The target is a plasmid stabilization protein from Alphaproteobacteria. Its binding site is mostly helical, with leucines and valines set among charged and polar side chains.

Target sequence: MQTVELSAKALKQLRSLPLVDRDVLLNKLQTFAQTGRGDVKKLKGSHFFRLRHGDWRAVFDRKDNVLFVLDIAHRRDIYK

Starting antibody Fv: VH: EVQLVQSGAEVKKPGESLKISCKGSGYTLTLYSMHWVRQAPGQRLEWMGSILVVLGEAAYNQKFKDRFVFSLDTSVSTAYLQISSLKAEDTAVYYCARAYNGTIQYWGQGTTVTVSS VL: DIQMTQSPSSVSASVGDRVTITCSASQGISSYLNWYQQKPGKAPKLLIYHTNNLHSGVPSRFSGSGSGTDFTLTISSLQPEDFATYYCQYWDSSHLTFGGGTKLEIK

Folding the sequences together gives this model.
Amino acid sequence: MQTVELSAKALKQLRSLPLVDRDVLLNKLQTFAQTGRGDVKKLKGSHFFRLRHGDWRAVFDRKDNVLFVLDIAHRRDIYK
Amino acid sequence: EVQLVQSGAEVKKPGESLKISCKGSGYTLTLYSMHWVRQAPGQRLEWMGSILVVLGEAAYNQKFKDRFVFSLDTSVSTAYLQISSLKAEDTAVYYCARAYNGTIQYWGQGTTVTVSS
Amino acid sequence: DIQMTQSPSSVSASVGDRVTITCSASQGISSYLNWYQQKPGKAPKLLIYHTNNLHSGVPSRFSGSGSGTDFTLTISSLQPEDFATYYCQYWDSSHLTFGGGTKLEIK
Repeated sequence: MQTVELSAKALKQLRSLPLVDRDVLLNKLQTFAQTGRGDVKKLKGSHFFRLRHGDWRAVFDRKDNVLFVLDIAHRRDIYK
Repeated sequence: EVQLVQSGAEVKKPGESLKISCKGSGYTLTLYSMHWVRQAPGQRLEWMGSILVVLGEAAYNQKFKDRFVFSLDTSVSTAYLQISSLKAEDTAVYYCARAYNGTIQYWGQGTTVTVSS
Repeated sequence: DIQMTQSPSSVSASVGDRVTITCSASQGISSYLNWYQQKPGKAPKLLIYHTNNLHSGVPSRFSGSGSGTDFTLTISSLQPEDFATYYCQYWDSSHLTFGGGTKLEIK
């Protein structure tokens, strides 16, 4: 079973999400870490992945037993 | 299976304090928020607030920002609700509950608190 | 703050009746509206999530619908075990709100 860990940047970003979206995004990351199920895509040209929850995106890396969240952003901020 | 087990009933006098425990099992505590919900006798359910383990931060309903403190001890998978300076109107059943996927899916059995002279 | 008005506050109905409970918001809300059943002395149980999805193990006689400001819970054929109080619940950006409840009495 993989654990979910967040970077300092991702933790700061998480604080800015609406309360329900914060909970749901974390729940989806945990479900993906445990089961491999979720709205996840591998990002082209990298070893990173992207999980989607509505307009929110979580970018993460998978290493051994850890799903490490690097970045959390609204989809409109992804292209900045 | 996910279970939330709360500490037993409390009978208190005005001015005292108490601490309700809510022990979780069957899941990993760190990525799930714990919610607290109050229900006075014959009254509606009332959301008090929540605490998210990974942030160690509580969000309070403004009505409960005074005298009510949420806390966590992750080493024993337990959330706590502390109430200070108890008043008669604090007489209620207090539930801990875990959110999942935008719902309040798992509920503790409730802790009955009676505050009377 | 979004206020949730639930009606009726109580209803008395017979086994086999169709029962409709409504929840109205003071302004338009998202589909994050849920319904719970609570029996005396027990914690609430989730019935319907995100407006119209049945929670696992909930009988198909329960259904939810609505959008915007008006949402309904329907029991298509009332059973004796449906005696309970029903609550709608909504999430907004910073907090969570329960409706006032509807007490359903059988007979």

Every structure and outcome here comes from prediction, and nothing has been measured. Binder residues carry H: or L: for the heavy or light chain, while target residues have no prefix. Numbering is sequential along each chain. Each trial modifies the parent sequence, meaning the best design so far.

## Trial 1

H:Ala99→Tyr with L:Tyr32→Lys gives a large predicted loss. In the parent, H:Ala99 in CDR-H3 grazes Asp23 and Asn27, and L:Tyr32 in CDR-L1 rests on Val20. The variant cannot be placed reliably, so crowding by the new ring and loss of cover for Val20 are only possible explanations.

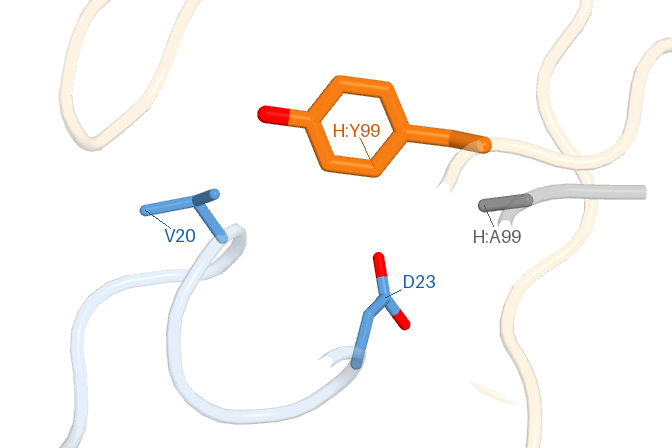
H:Ala99→Tyr near Val20 and Asp23, with the old side chain gray, the new one orange and target residues blue. Here and below, any dashes link polar atoms that lie close in one sampled model; the discussion ignores those that don't recur across predictions.

## Trial 2

H:Ser33→Ala, H:Tyr100→Asn, H:Asn101→Asp and L:Trp91→Met are expected to reduce affinity sharply. Originally H:Ser33 hydrogen-bonds to Asp23, both CDR-H3 residues engage Asn27, and L:Trp91 covers Leu19 and Val20. No dependable complex emerges. Removing the serine hydroxyl while adding an acid near Asp23 may be responsible.

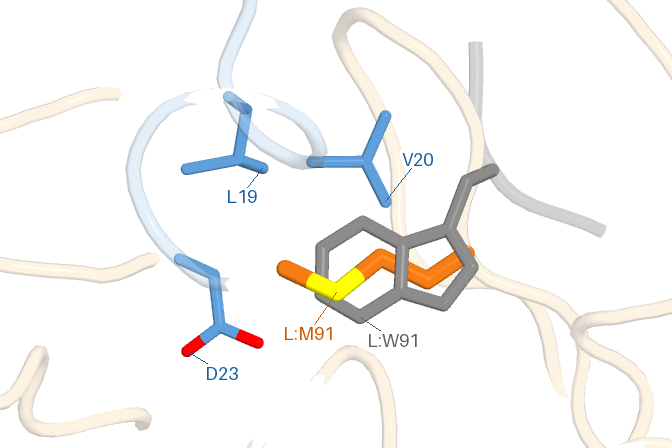
L:Trp91→Met beside Leu19, Val20 and Asp23.

## Trial 3

With H:Leu52→Ala, H:Val54→Ala, H:Leu55→Val and H:Glu57→Leu, all in CDR-H2, the Fv is predicted to bind much more weakly. The parent's leucines lie against Leu14, Arg15, Arg22 and Leu26, and its glutamate forms a salt bridge with Arg15. The new binding geometry is uncertain, but shorter side chains and a missing charge plausibly loosen this loop's hold.

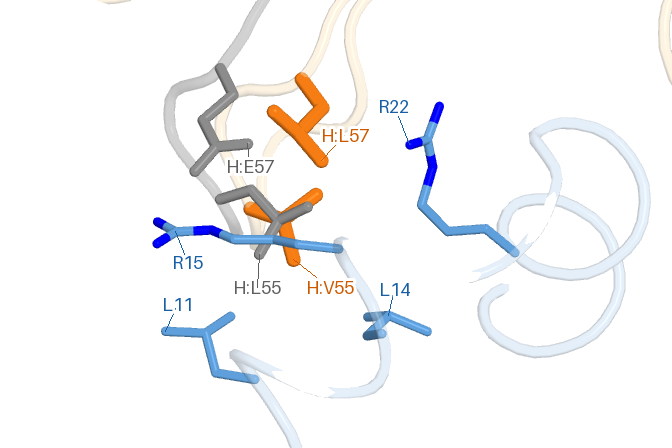
H:Leu55→Val and H:Glu57→Leu with Leu11, Leu14, Arg15 and Arg22.

## Trial 4

H:Ala99→Gly, H:Tyr100→Asn, L:Trp91→Met and L:Asp92→Ser produce a predicted gain, and this variant becomes the parent sequence. H:Asn100 only brushes Asn27, where the tyrosine packed, but H:Asn101 now packs there and hydrogen-bonds to Asp23 through its backbone. In CDR-L3, methionine keeps Val20 while giving up Leu19, and L:Ser92 comes lightly into contact with both.

H:Tyr32 trades packing on Asn27 for a hydrogen bond to Gln30, and H:Ser33 loses its bond to Asp23. Smaller residues may let the loops settle better. Two of these mutations also appear in trial 2, which suggests that the loss there involves their companions.

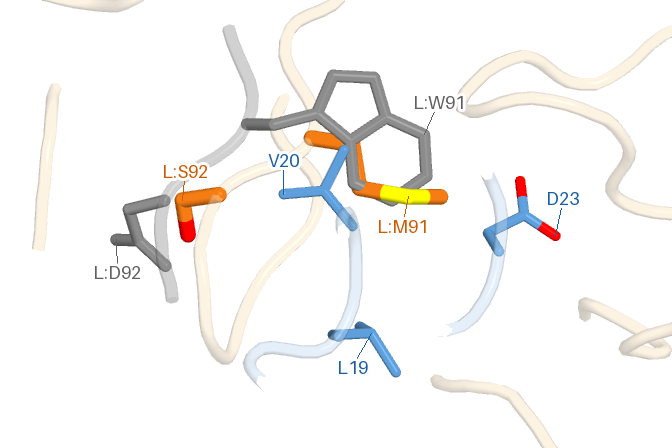
L:Trp91→Met and L:Asp92→Ser near Leu19, Val20 and Asp23.

## Trial 5

After H:Leu31→Val, H:Asn101→Asp, H:Gly102→Pro and L:Tyr32→Met, the modelled interface deteriorates badly. The parent sets H:Leu31 against Val4 and Gln30, and L:Tyr32 against Val20 and Val24, while both CDR-H3 residues bond to Asp23 through their backbones. The variant has no trustworthy placement. Proline lacks a backbone NH and aspartate could repel Asp23, so either might contribute.

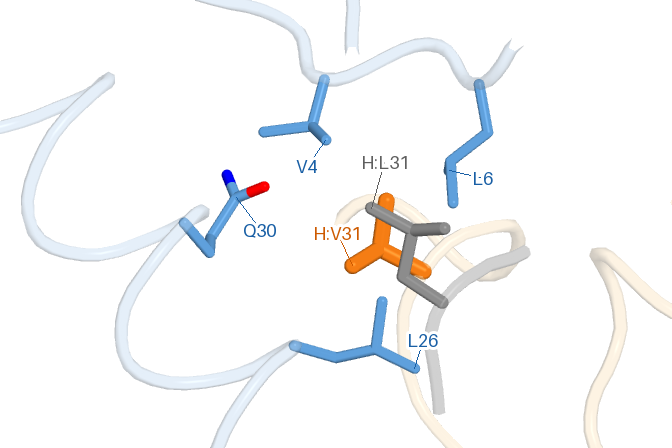
H:Leu31→Val with Val4, Leu6, Leu26 and Gln30.

## Trial 6

Combining H:Tyr32→Phe, H:Gly99→Tyr, H:Gly102→Tyr and L:Ser94→Gln brings a large predicted loss. The new tyrosines lean on Asp23 and Val24, but CDR-H3's backbone hydrogen bonds to Asp23 vanish. Phenylalanine still touches Gln30 but has no hydroxyl to bond with it. Added bulk seems a poor exchange for those polar interactions.

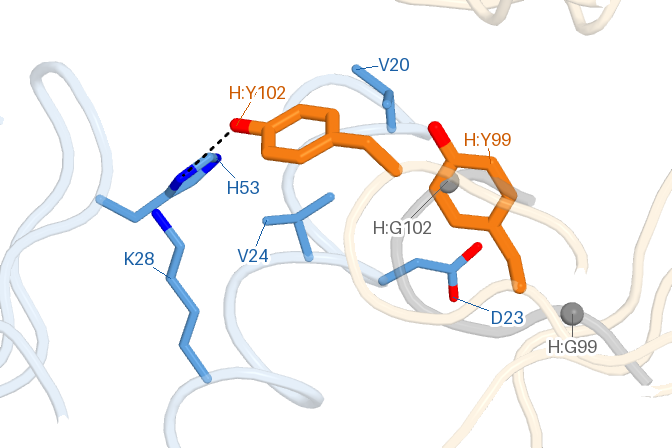
H:Gly102→Tyr and H:Gly99→Tyr among Val20, Asp23, Val24, Lys28 and His53.

## Trial 7

L:Ser94→Thr and L:His95→Tyr leave predicted affinity essentially unchanged, and neither is kept. Both CDR-L3 positions merely skim Leu19 before and after, which fits a peripheral role.

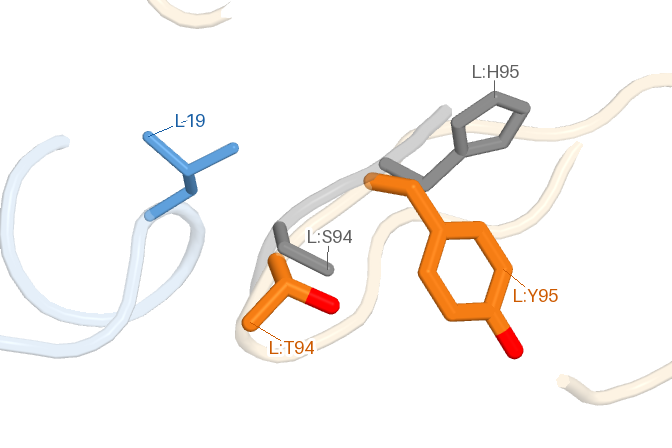
L:Ser94→Thr and L:His95→Tyr beside Leu19.

## Trial 8

H:Gly102→Pro with L:Ser93→Gln is expected to reduce affinity. Glutamine preserves the serine's contact with Pro18 and its backbone hydrogen bond with Leu19. In CDR-H3, however, positions 101 and 102 both lose their backbone bonds to Asp23. Proline, which restricts loop shape and cannot donate such a bond, is the likelier cause.

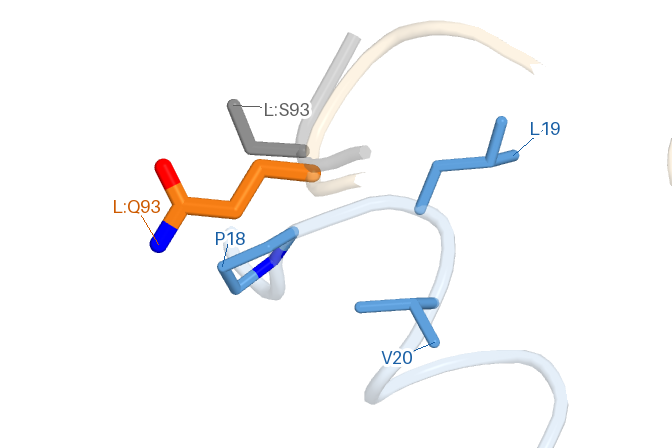
L:Ser93→Gln alongside Pro18, Leu19 and Val20.

## Trial 9

The variant with H:Leu31→Phe, H:Val54→Asn, H:Asn100→His and L:Met91→Leu is predicted to bind far more weakly. Phenylalanine extends its reach to Leu6 and Leu26, and L:Leu91 adds Leu19. Meanwhile H:Asn54 abandons the valine's contact with Leu11, H:Leu55 leaves Arg15, H:Asn101 stops packing against Asn27, and H:Tyr32 loses its bond to Gln30. The new contacts apparently cannot compensate, and a polar amide may be a poor partner for Leu11.

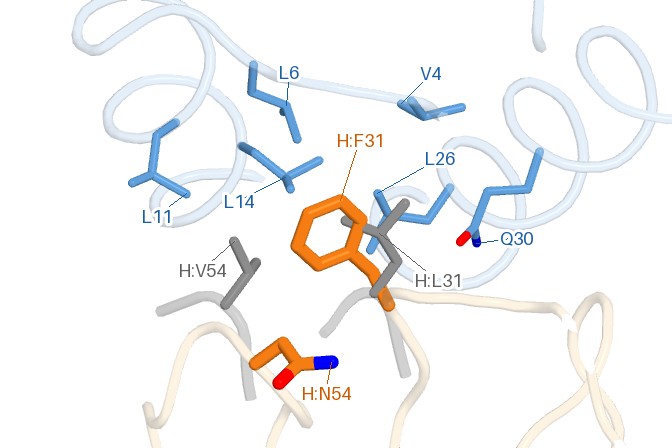
H:Leu31→Phe and H:Val54→Asn with Val4, Leu6, Leu11, Leu14, Leu26 and Gln30.

## Trial 10

L:Ser31→Lys and L:Leu96→Val are expected to enhance affinity, and both join the parent sequence. Neither position touches the target consistently, before or after. H:Leu52 regains packing against Arg22, but the contacts do not really explain the improvement.

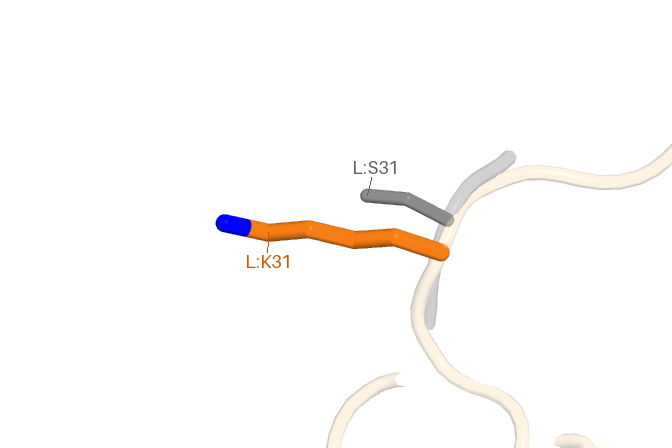
L:Ser31→Lys, with no target residue near enough to show.

## Trial 11

With H:Ser33→Tyr, L:Met91→Trp, L:Ser92→Asp and L:Ser93→Asn, the modelled interface deteriorates severely. In the parent, the light-chain serines form backbone-to-backbone hydrogen bonds with Val20 and Leu19. These disappear as the Fv shifts, and tryptophan lands on Asp23, whereas methionine lay on Val20. H:Val54 also leaves Leu11. The larger side chains may push CDR-L3 out of alignment.

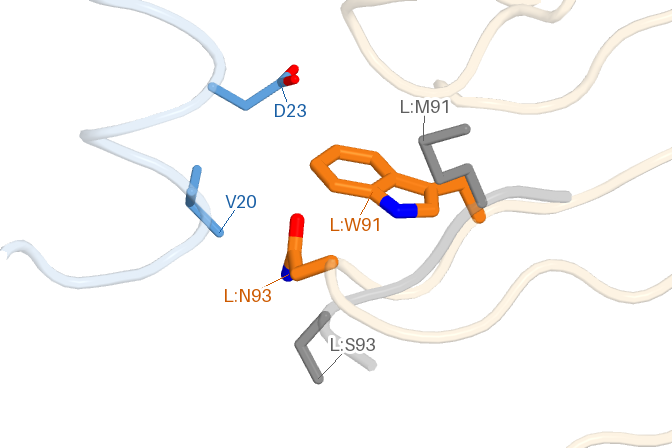
L:Ser93→Asn and L:Met91→Trp near Val20 and Asp23, with the old binder superimposed on the new pose.

## Trial 12

H:Ser33→Arg, H:Leu52→Phe, H:Asn100→Leu and L:Ser94→Asp lead to a steep predicted loss. Where serine hardly reached Asp23, arginine forms a salt bridge, but it also approaches the positively charged Arg22. Phenylalanine adds Leu14 to the leucine's contacts, H:Leu100 makes no consistent contact, and H:Tyr32 loses its bond to Gln30. Charge repulsion may offset the new bridge, though no mutation is tested alone.

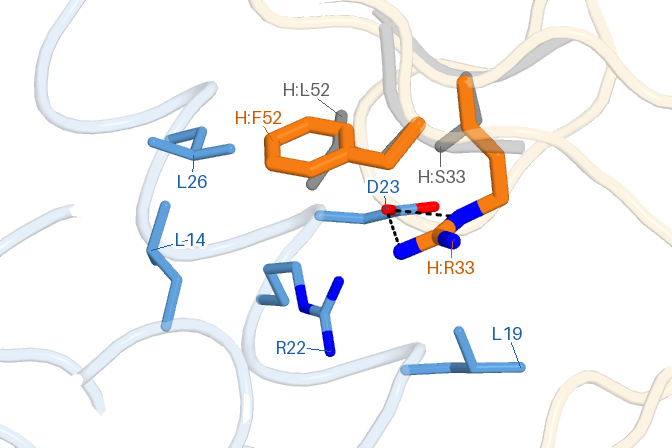
H:Leu52→Phe and H:Ser33→Arg among Leu14, Leu19, Arg22, Asp23 and Leu26.

## Trial 13

H:Leu31→Phe, H:Ser33→Asp, L:Tyr32→Ser and L:Ser92→Arg are expected to reduce affinity greatly. With no reliable model of this complex, the parent's contacts are the only guide. Aspartate would put a negative charge beside Asp23, and serine is probably too small to replace the tyrosine ring over Val20 and Val24.

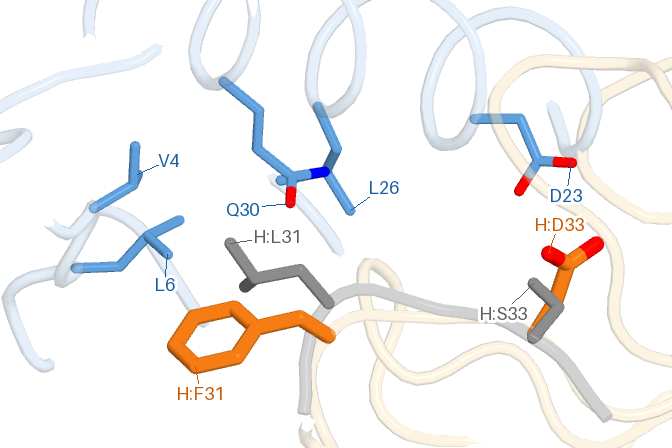
H:Leu31→Phe and H:Ser33→Asp overlaid on the parent's pose, with Val4, Leu6, Asp23, Leu26 and Gln30.

## Trial 14

Given H:Tyr32→Glu, H:Ser50→Lys, H:Leu52→Phe and H:Leu55→Phe, the Fv is predicted to bind much more weakly. In the parent, H:Tyr32 bonds to Gln30, H:Ser50 sits at the edge of Leu19, and the leucines span Leu11, Leu14, Arg15, Arg22 and Leu26. The variant's position is unresolved. Rigid rings may fit that surface poorly, and lysine could bury a charge near Leu19.

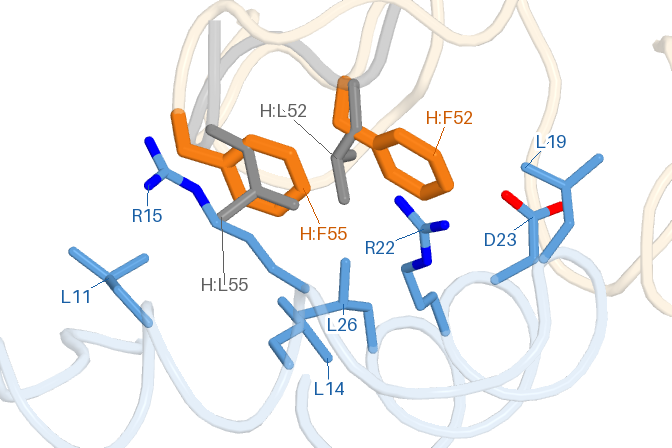
H:Leu55→Phe and H:Leu52→Phe with Leu11, Leu14, Arg15, Arg22 and Leu26.

## Trial 15

H:Glu57→Asp and L:Ser94→Thr make no appreciable difference to predicted binding, so the parent sequence stays. The shorter acid retains the salt bridge with Arg15, and threonine, like serine, only brushes Leu19. H:Leu55 gains a backbone bond to Arg15 and contact with Arg22, without evident benefit. Charge probably matters more than length at heavy-chain position 57.

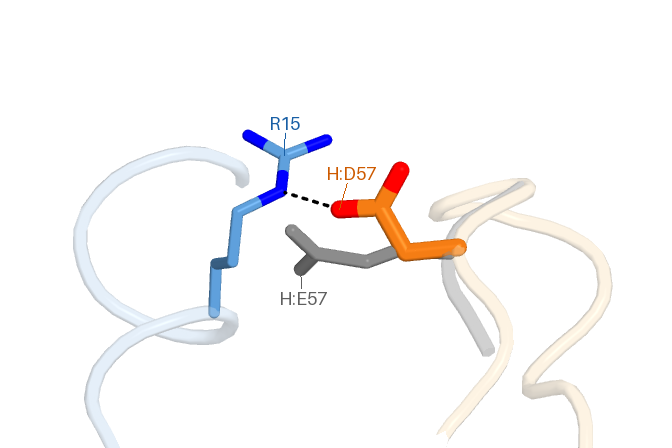
H:Glu57→Asp next to Arg15.

## Trial 16

H:Leu52→Phe, H:Leu55→Gln, H:Gly102→Ser and L:Ser92→Ile result in a large predicted loss. No convincing bound arrangement is found. Glutamine would bring a polar group where leucine meets Leu11 and Leu14, and branched isoleucine might disturb the backbone bond from L:Ser92 to Val20, but both explanations are tentative.

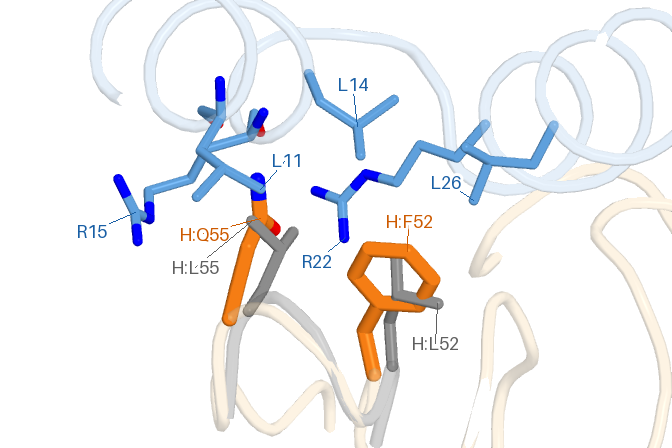
H:Leu55→Gln and H:Leu52→Phe overlaid on the parent's pose, with Leu11, Leu14, Arg15, Arg22 and Leu26.

## The resulting design

The best design is the one from trial 10: VH: EVQLVQSGAEVKKPGESLKISCKGSGYTLTLYSMHWVRQAPGQRLEWMGSILVVLGEAAYNQKFKDRFVFSLDTSVSTAYLQISSLKAEDTAVYYCARGNNGTIQYWGQGTTVTVSS VL: DIQMTQSPSSVSASVGDRVTITCSASQGISKYLNWYQQKPGKAPKLLIYHTNNLHSGVPSRFSGSGSGTDFTLTISSLQPEDFATYYCQYMSSSHVTFGGGTKLEIK

It carries H:Ala99→Gly, H:Tyr100→Asn, L:Ser31→Lys, L:Trp91→Met, L:Asp92→Ser and L:Leu96→Val. It is predicted to bind far more tightly than the starting Fv, with moderate confidence in the modelled interface.

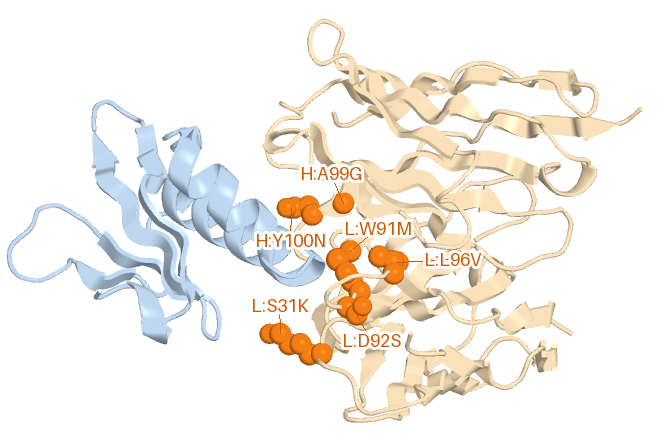
The final complex, with the target pale blue, the binder pale orange and side chains that differ from the start as orange spheres.

## What the predictions favor

On the heavy chain, the predictions favor medium-sized aliphatic side chains: H:Leu31 against Val4 and Gln30, and H:Leu52, H:Val54 and H:Leu55 across Leu11, Leu14 and Leu26. Alongside these sit an acid at position 57, either glutamate or aspartate, for Arg15, the H:Tyr32 hydroxyl for Gln30, and H:Asn101 against Asn27.

On the light chain, they favor L:Tyr32 and L:Met91 as nonpolar cover for Val20, with L:Ser92 and L:Ser93 pairing their backbones with Val20 and Leu19. The combination of L:Lys31 and L:Val96 also helps, apparently indirectly.

Disfavored designs include those with tyrosine at heavy-chain position 99, tyrosine or proline at 102, phenylalanine at 52, acids near Asp23, or polar replacements for the CDR-H2 hydrophobic residues. These mutations all come in combinations, so individual blame remains an inference. Overall, the models prefer a compact CDR-H3 and preserved CDR-L3 backbone pairing to extra contact from larger side chains.